# Nanobody substitutions against a Capnocytophaga STAS/SEC14 protein

The target is a STAS/SEC14 domain-containing protein from Capnocytophaga, possibly just one domain of it.

Target sequence: MKETTEITLNKSQLPSWLATFSATQKPQHIIITLPEEEHWLKKDLKPLASFAKQYSQQQAKSVVVVQRALALEDFELSLHIAPTLQEAYDLIELDEIERDLWK

Starting nanobody, numbered sequentially along the chain: QVQLVESGGGLVQAGGSLRLSCAASGSISSTDTAGWYRQAPGKQRELVAAILSSGRIYYADSVKGRFTLSRDNAKNTVYLQMNSLKPEDTAVYYCNVRADENYWGQGTQVTVSS

All structures and binding outcomes here are predictions, with no measured affinities behind them.

## CDR2 and CDR3 along the target helix

The first trial combines L52Y and R98V. In the nanobody's CDR2 loop, L52 rests against the target's D90, E93 and L94, while R98 in CDR3 lies on I97 and forms a salt bridge with D100. The variant ranks worse, so the starting design remains the template, the best so far. The model cannot place the variant reliably. Crowding by tyrosine or loss of the charge pair could be responsible.

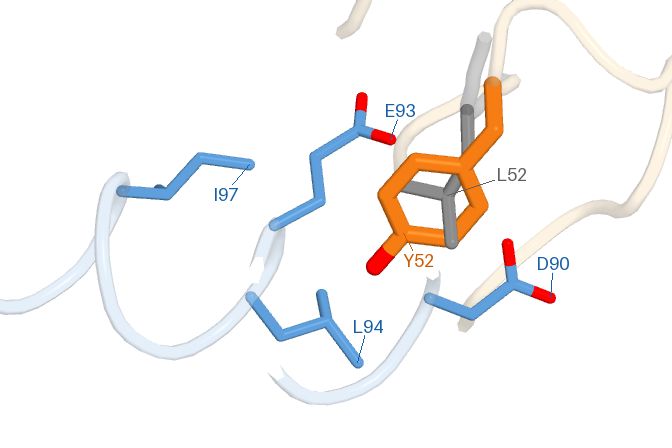
L52Y overlaid on the earlier pose near D90, E93, L94 and I97, with the old side chain gray, the new one orange and target residues blue. The close-ups each come from a single predicted structure, whose polar contacts are dashed; the text goes by what most predictions agree on, which may be fewer bonds.

Next come S53V and N102T. S53 hydrogen-bonds to the target's E93 through both backbone and side chain, and N102 hydrogen-bonds to D100. Predicted binding is weaker, and no dependable pose emerges. Valine has no hydroxyl to offer E93, though the threonine may share the blame.

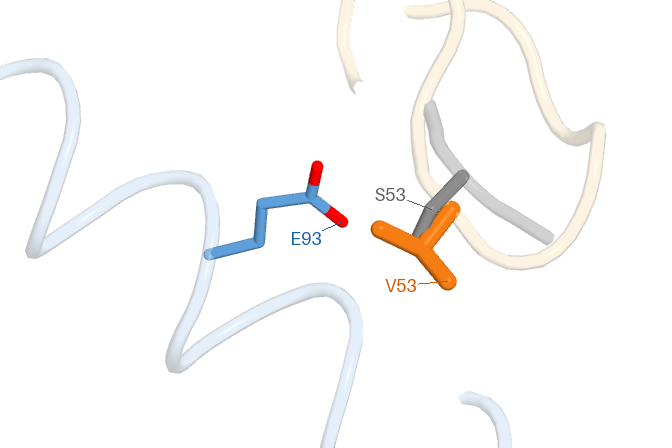
S53V beside the target's E93.

N102D alone turns the amide that bonds to the target's D100 into a carboxylate. This design ranks better and becomes the template. D102 now holds a negative charge close to another, which is normally unfavorable, so the contacts do not explain the gain.

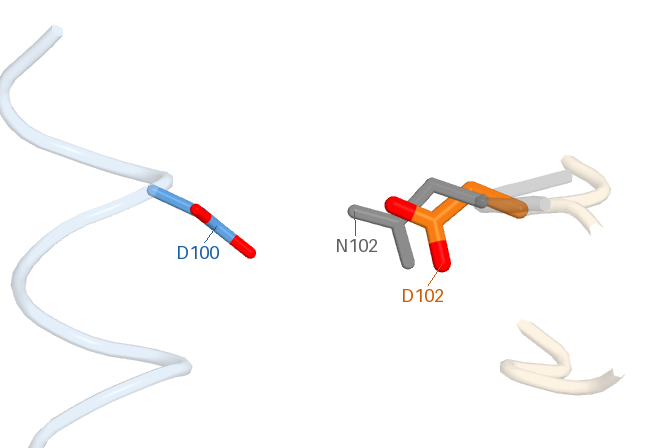
N102D beside the target's D100.

## CDR1 and CDR2 around E93 and L94

S29L and T33S in CDR1 are tried with E101G in CDR3. Of the original residues, only T33 steadily touches the target, through a hydrogen bond to E93. Predicted affinity is far lower. S33 keeps that bond, and the other positions still make no lasting contact. The cause may lie in loop shape or flexibility, which these contacts cannot reveal.

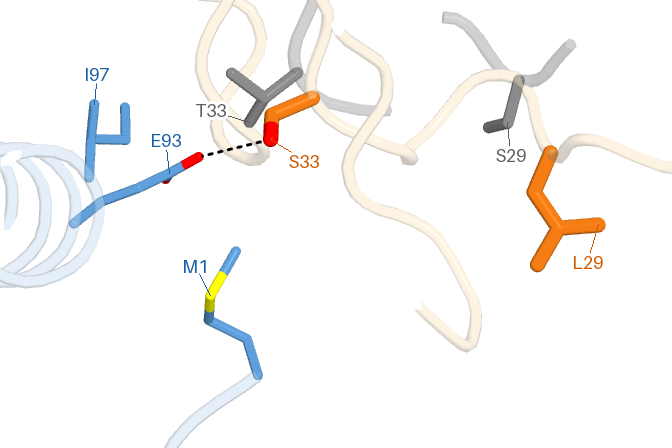
T33S and S29L with the target's M1, E93 and I97.

L52D, S54A and Y58G all alter CDR2. L52 and Y58 both lean on the target's L94, while S54 touches Q86 and hydrogen-bonds to D90. The variant is much less likely to bind, by the model, and its placement is uncertain. Together, the substitutions would uncover L94, remove a hydrogen bond and put an acid beside D90 and E93.

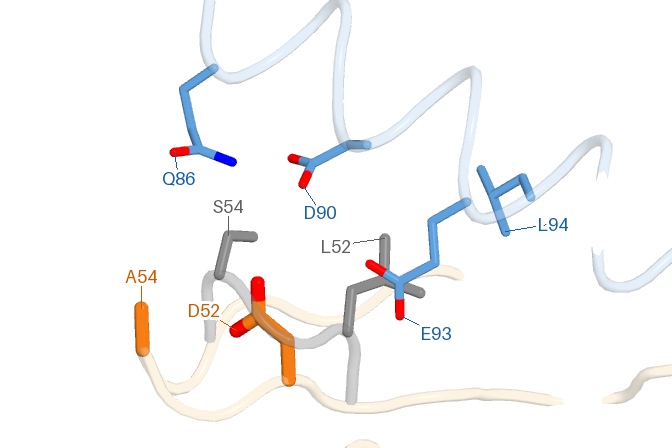
L52D and S54A overlaid on the earlier pose, near the target's Q86, D90, E93 and L94.

L52F, S53H and R98L replace the leucine over the target's L94, the serine bonded to E93 and the arginine paired with D100. The result is far inferior by the score. The nanobody docks differently: F52 meets E87, D90, L91 and L94, L98 moves onto D90, E93 and L94, and H53 finds no steady partner. The lost polar contacts may have helped fix its position along the helix.

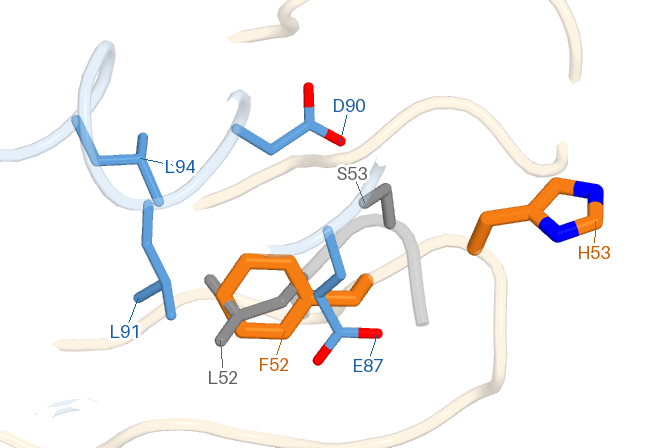
L52F and S53H near the target's E87, D90, L91 and L94, with the old binder overlaid on the new pose.

The next trial brings L52T, R56Q and Y58F. In the template, R56 lies against the target's E87 and forms a salt bridge with D90, while L52 and Y58 cover L94. The design ranks worse. T52 hydrogen-bonds to D90 and still touches L94, but no longer reaches E93. Q56 bonds to E87, F58 spreads across E87, D90, L91 and L94, and the nanobody's W104 picks up L101. These additions apparently fail to repay the smaller side chain at 52 or the missing salt bridge.

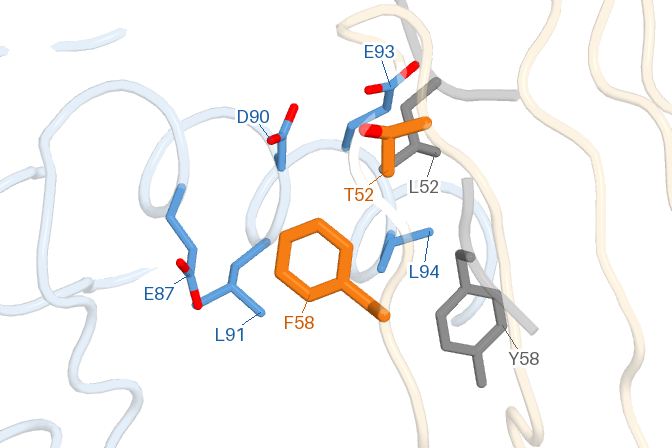
L52T and Y58F with the target's E87, D90, L91, E93 and L94.

## The loop edges and the L94 patch

S29A and A34L change CDR1 residues with no steady target contact, and D102N restores the asparagine where aspartate sits near the target's D100. Predicted binding is stronger, and all three enter the template. A29 and L34 stay off the target, while N102 only grazes D100. Relief of charge repulsion is tempting as a reason, but aspartate outranked asparagine earlier. That points toward the CDR1 pair, perhaps acting through loop shape or packing within the nanobody.

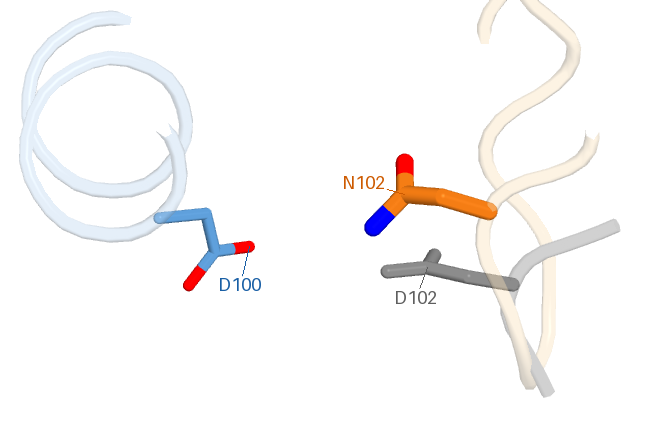
D102N beside the target's D100.

Y58I exchanges the aromatic ring on the target's L94 for a branched aliphatic side chain. Predicted affinity falls sharply, and the model settles on no reliable pose. With only one substitution involved, the lesson is fairly direct: being hydrophobic seems insufficient here, and the ring's reach or flat face probably matters.

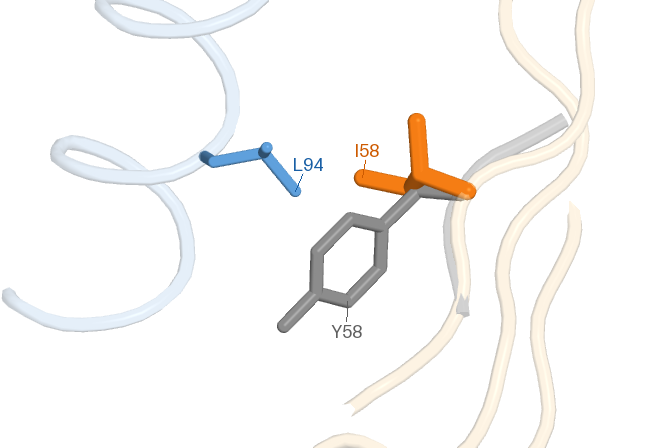
Y58I overlaid on the earlier pose beside the target's L94.

R56N is then paired with Y58F. Here R56 forms salt bridges with the target's E87 and D90, and Y58 rests on L94. The variant is superior by the score and takes over as the template. N56 hydrogen-bonds to D90, and F58 keeps a ring on L94. Neither the positive charge nor the tyrosine hydroxyl appears essential, though the gain cannot be assigned to either substitution alone.

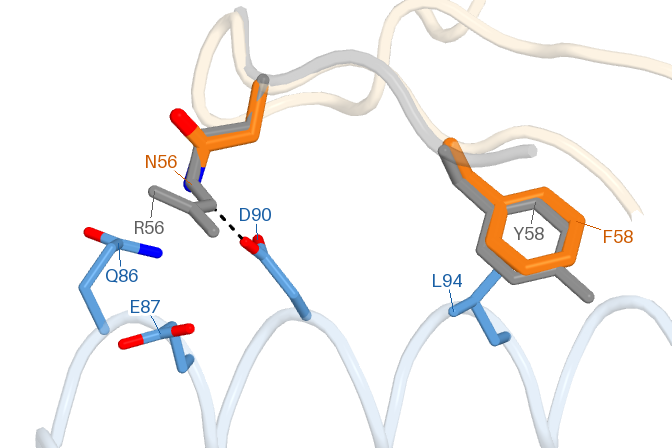
R56N and Y58F with the target's Q86, E87, D90 and L94.

L52K puts a positive charge where leucine nestles among the target's D90, E93 and L94. The design ranks far worse and has no trustworthy pose. Although the neighboring acids might seem to invite lysine, the site probably needs leucine's compact hydrocarbon against L94, and sheltering a charge there would be costly.

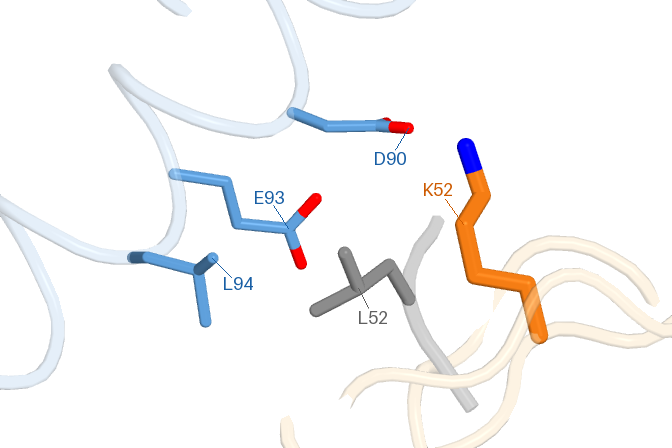
L52K overlaid on the earlier pose near the target's D90, E93 and L94.

L52K returns alongside F58R, so that both residues covering the target's L94 become charged. Predicted binding is much weaker than the template's, again with uncertain placement. Lysine alone does serious damage, so this says little about arginine except that it offers no rescue.

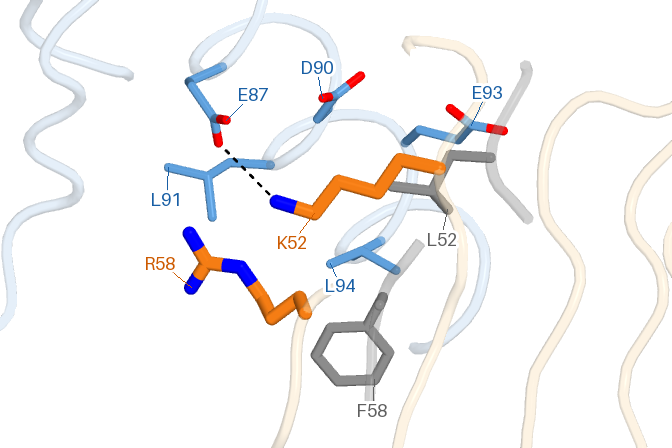
L52K and F58R with the target's E87, D90, L91, E93 and L94.

## The CDR2 tip facing Q86, D90 and E93

S53N swaps the hydroxyl bonded to the target's E93 for an amide. Predicted affinity is about the same, and the template keeps serine. N53 preserves the backbone and side-chain hydrogen bonds and also presses against E93. Elsewhere, R98 gains contact with the target's E96, while the framework's Q44 loses its bond to the L101 backbone. Asparagine seems able to do serine's job without a net benefit.

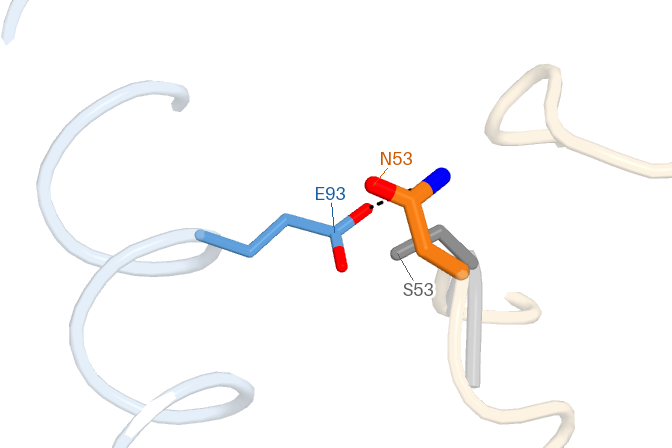
S53N beside the target's E93.

S54M, R98Y and N102V replace the serine at the target's Q86 and D90, the arginine at I97 and D100, and the asparagine that brushes D100. This variant is far less likely to bind, by the model. In a changed pose, M54 lies against T84, Q86 and E87, its backbone bonding to E87. Y98 bonds to E93 and joins V102 on I97. These new contacts seem a poor trade for the polar links to D90 and D100.

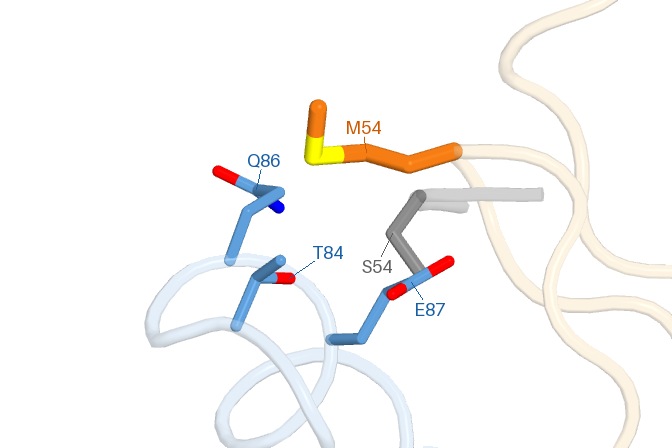
S54M near the target's T84, Q86 and E87, with the old binder overlaid on the new pose.

L52R, S53Y and R98H again alter the residues on the target's L94, E93 and D100, respectively. The combination ranks much worse, and the model is unsure where it sits. A charge at 52, a bulky ring at 53 and a shorter, mostly neutral residue at 98 could each contribute.

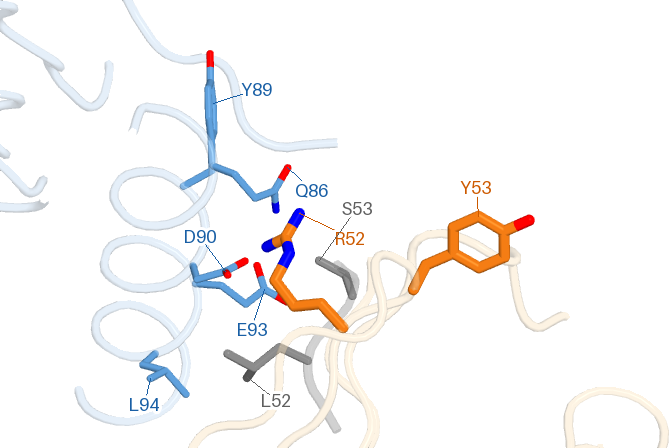
L52R and S53Y with the target's Q86, Y89, D90, E93 and L94.

S54L changes only the serine that touches the target's Q86 and bonds to D90. Predicted affinity is far lower. The pose shifts, and L54 makes the same contacts with T84, Q86 and E87 that methionine did. A large nonpolar side chain here thus appears enough to displace the nanobody, probably because it fits poorly and cannot hydrogen-bond to D90.

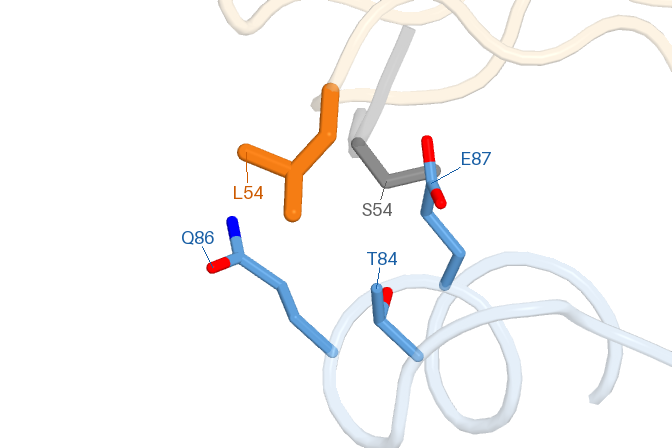
S54L near the target's T84, Q86 and E87, with the old binder overlaid on the new pose.

L52Y, S53G and F58W enlarge both residues on the target's L94 and remove the side chain bonded to E93. The design is markedly inferior by the score, with no convincing pose. The larger rings may crowd each other, while glycine may loosen the loop.

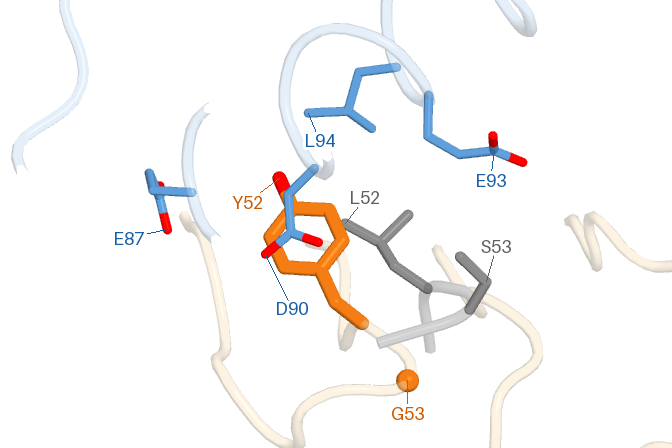
L52Y and S53G with the target's E87, D90, E93 and L94.

T33V, S53Q and S54T act on hydrogen-bonding residues: T33 and S53 bond to the target's E93, and S54 to D90. Predicted binding is weaker. T54 keeps its bond, but V33 merely rests against E93, and Q53 only skims Y89 and E93. L52 also loses touch with E93, although R98 gains a salt bridge to it. The lost hydrogen bonds around this glutamate are a plausible cause.

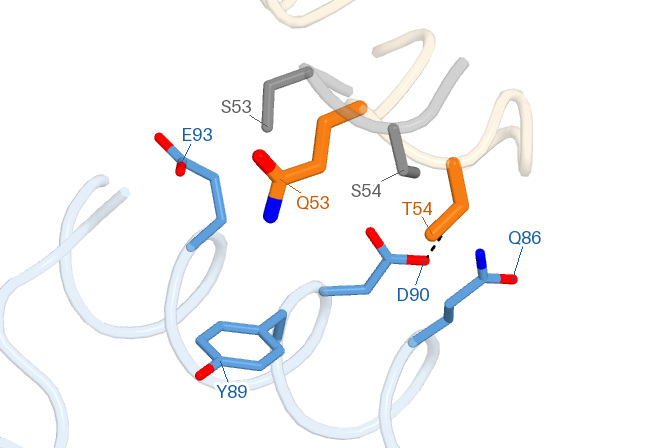
S54T and S53Q with the target's Q86, Y89, D90 and E93.

S53E places an acid where serine bonds to the target's E93. It ranks about level with the template and is not carried forward. E53 retains the backbone hydrogen bond, lies against E93 and forms a salt bridge with the target's K2. That attraction may offset the repulsion between the glutamates.

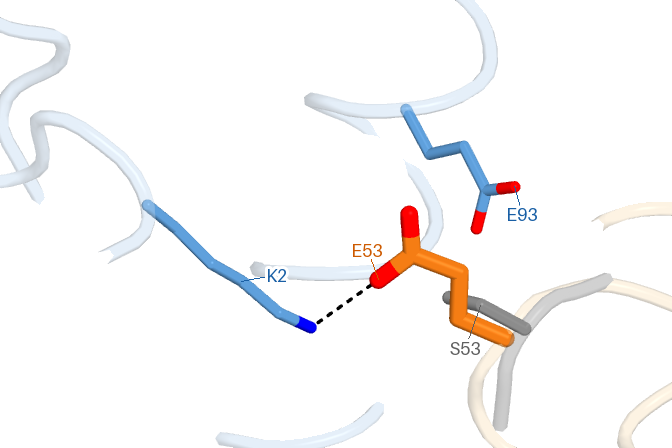
S53E with the target's K2 and E93.

## The whole interface

The best design is the template made by R56N and Y58F. It also carries S29A and A34L, with position 102 back to asparagine. It ranks far better than the starting nanobody, and its interface is predicted with confidence.

Final sequence: QVQLVESGGGLVQAGGSLRLSCAASGSIASTDTLGWYRQAPGKQRELVAAILSSGNIFYADSVKGRFTLSRDNAKNTVYLQMNSLKPEDTAVYYCNVRADENYWGQGTQVTVSS

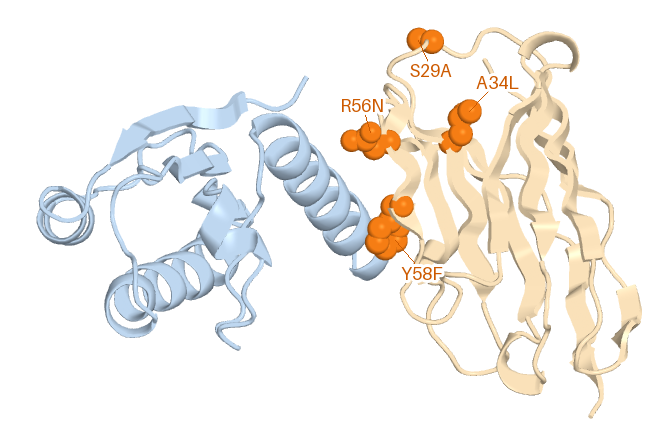
The final complex, with the target pale blue, the nanobody pale orange and side chains that differ from the start as orange spheres.

The predictions favor a binder that covers the nonpolar residues of the target's helical stretch from Q86 to W102 and offers polar partners to its acids. Over L94, they favor leucine at nanobody position 52 and phenylalanine or tyrosine at 58. Further along, the framework's Y37 and L47 cover I97, with Y37 also on L101, while Q44 bonds to the L101 backbone and touches W102. These framework residues are never varied.

Among the acids, E93 takes hydrogen bonds from T33 and S53, and D90 from S54 and N56. Position 53 also tolerates asparagine or glutamate. R98 spans I97 and D100, and every variant replacing it ranks worse, though always with other substitutions present.

The predictions argue against lysine at 52, isoleucine at 58 and large nonpolar residues at 54, and no combination that replaces L52 improves on its template. Even on this acidic surface, they favor compact hydrogen-bonding groups and well-fitted hydrophobic side chains in CDR2 over extra positive charge.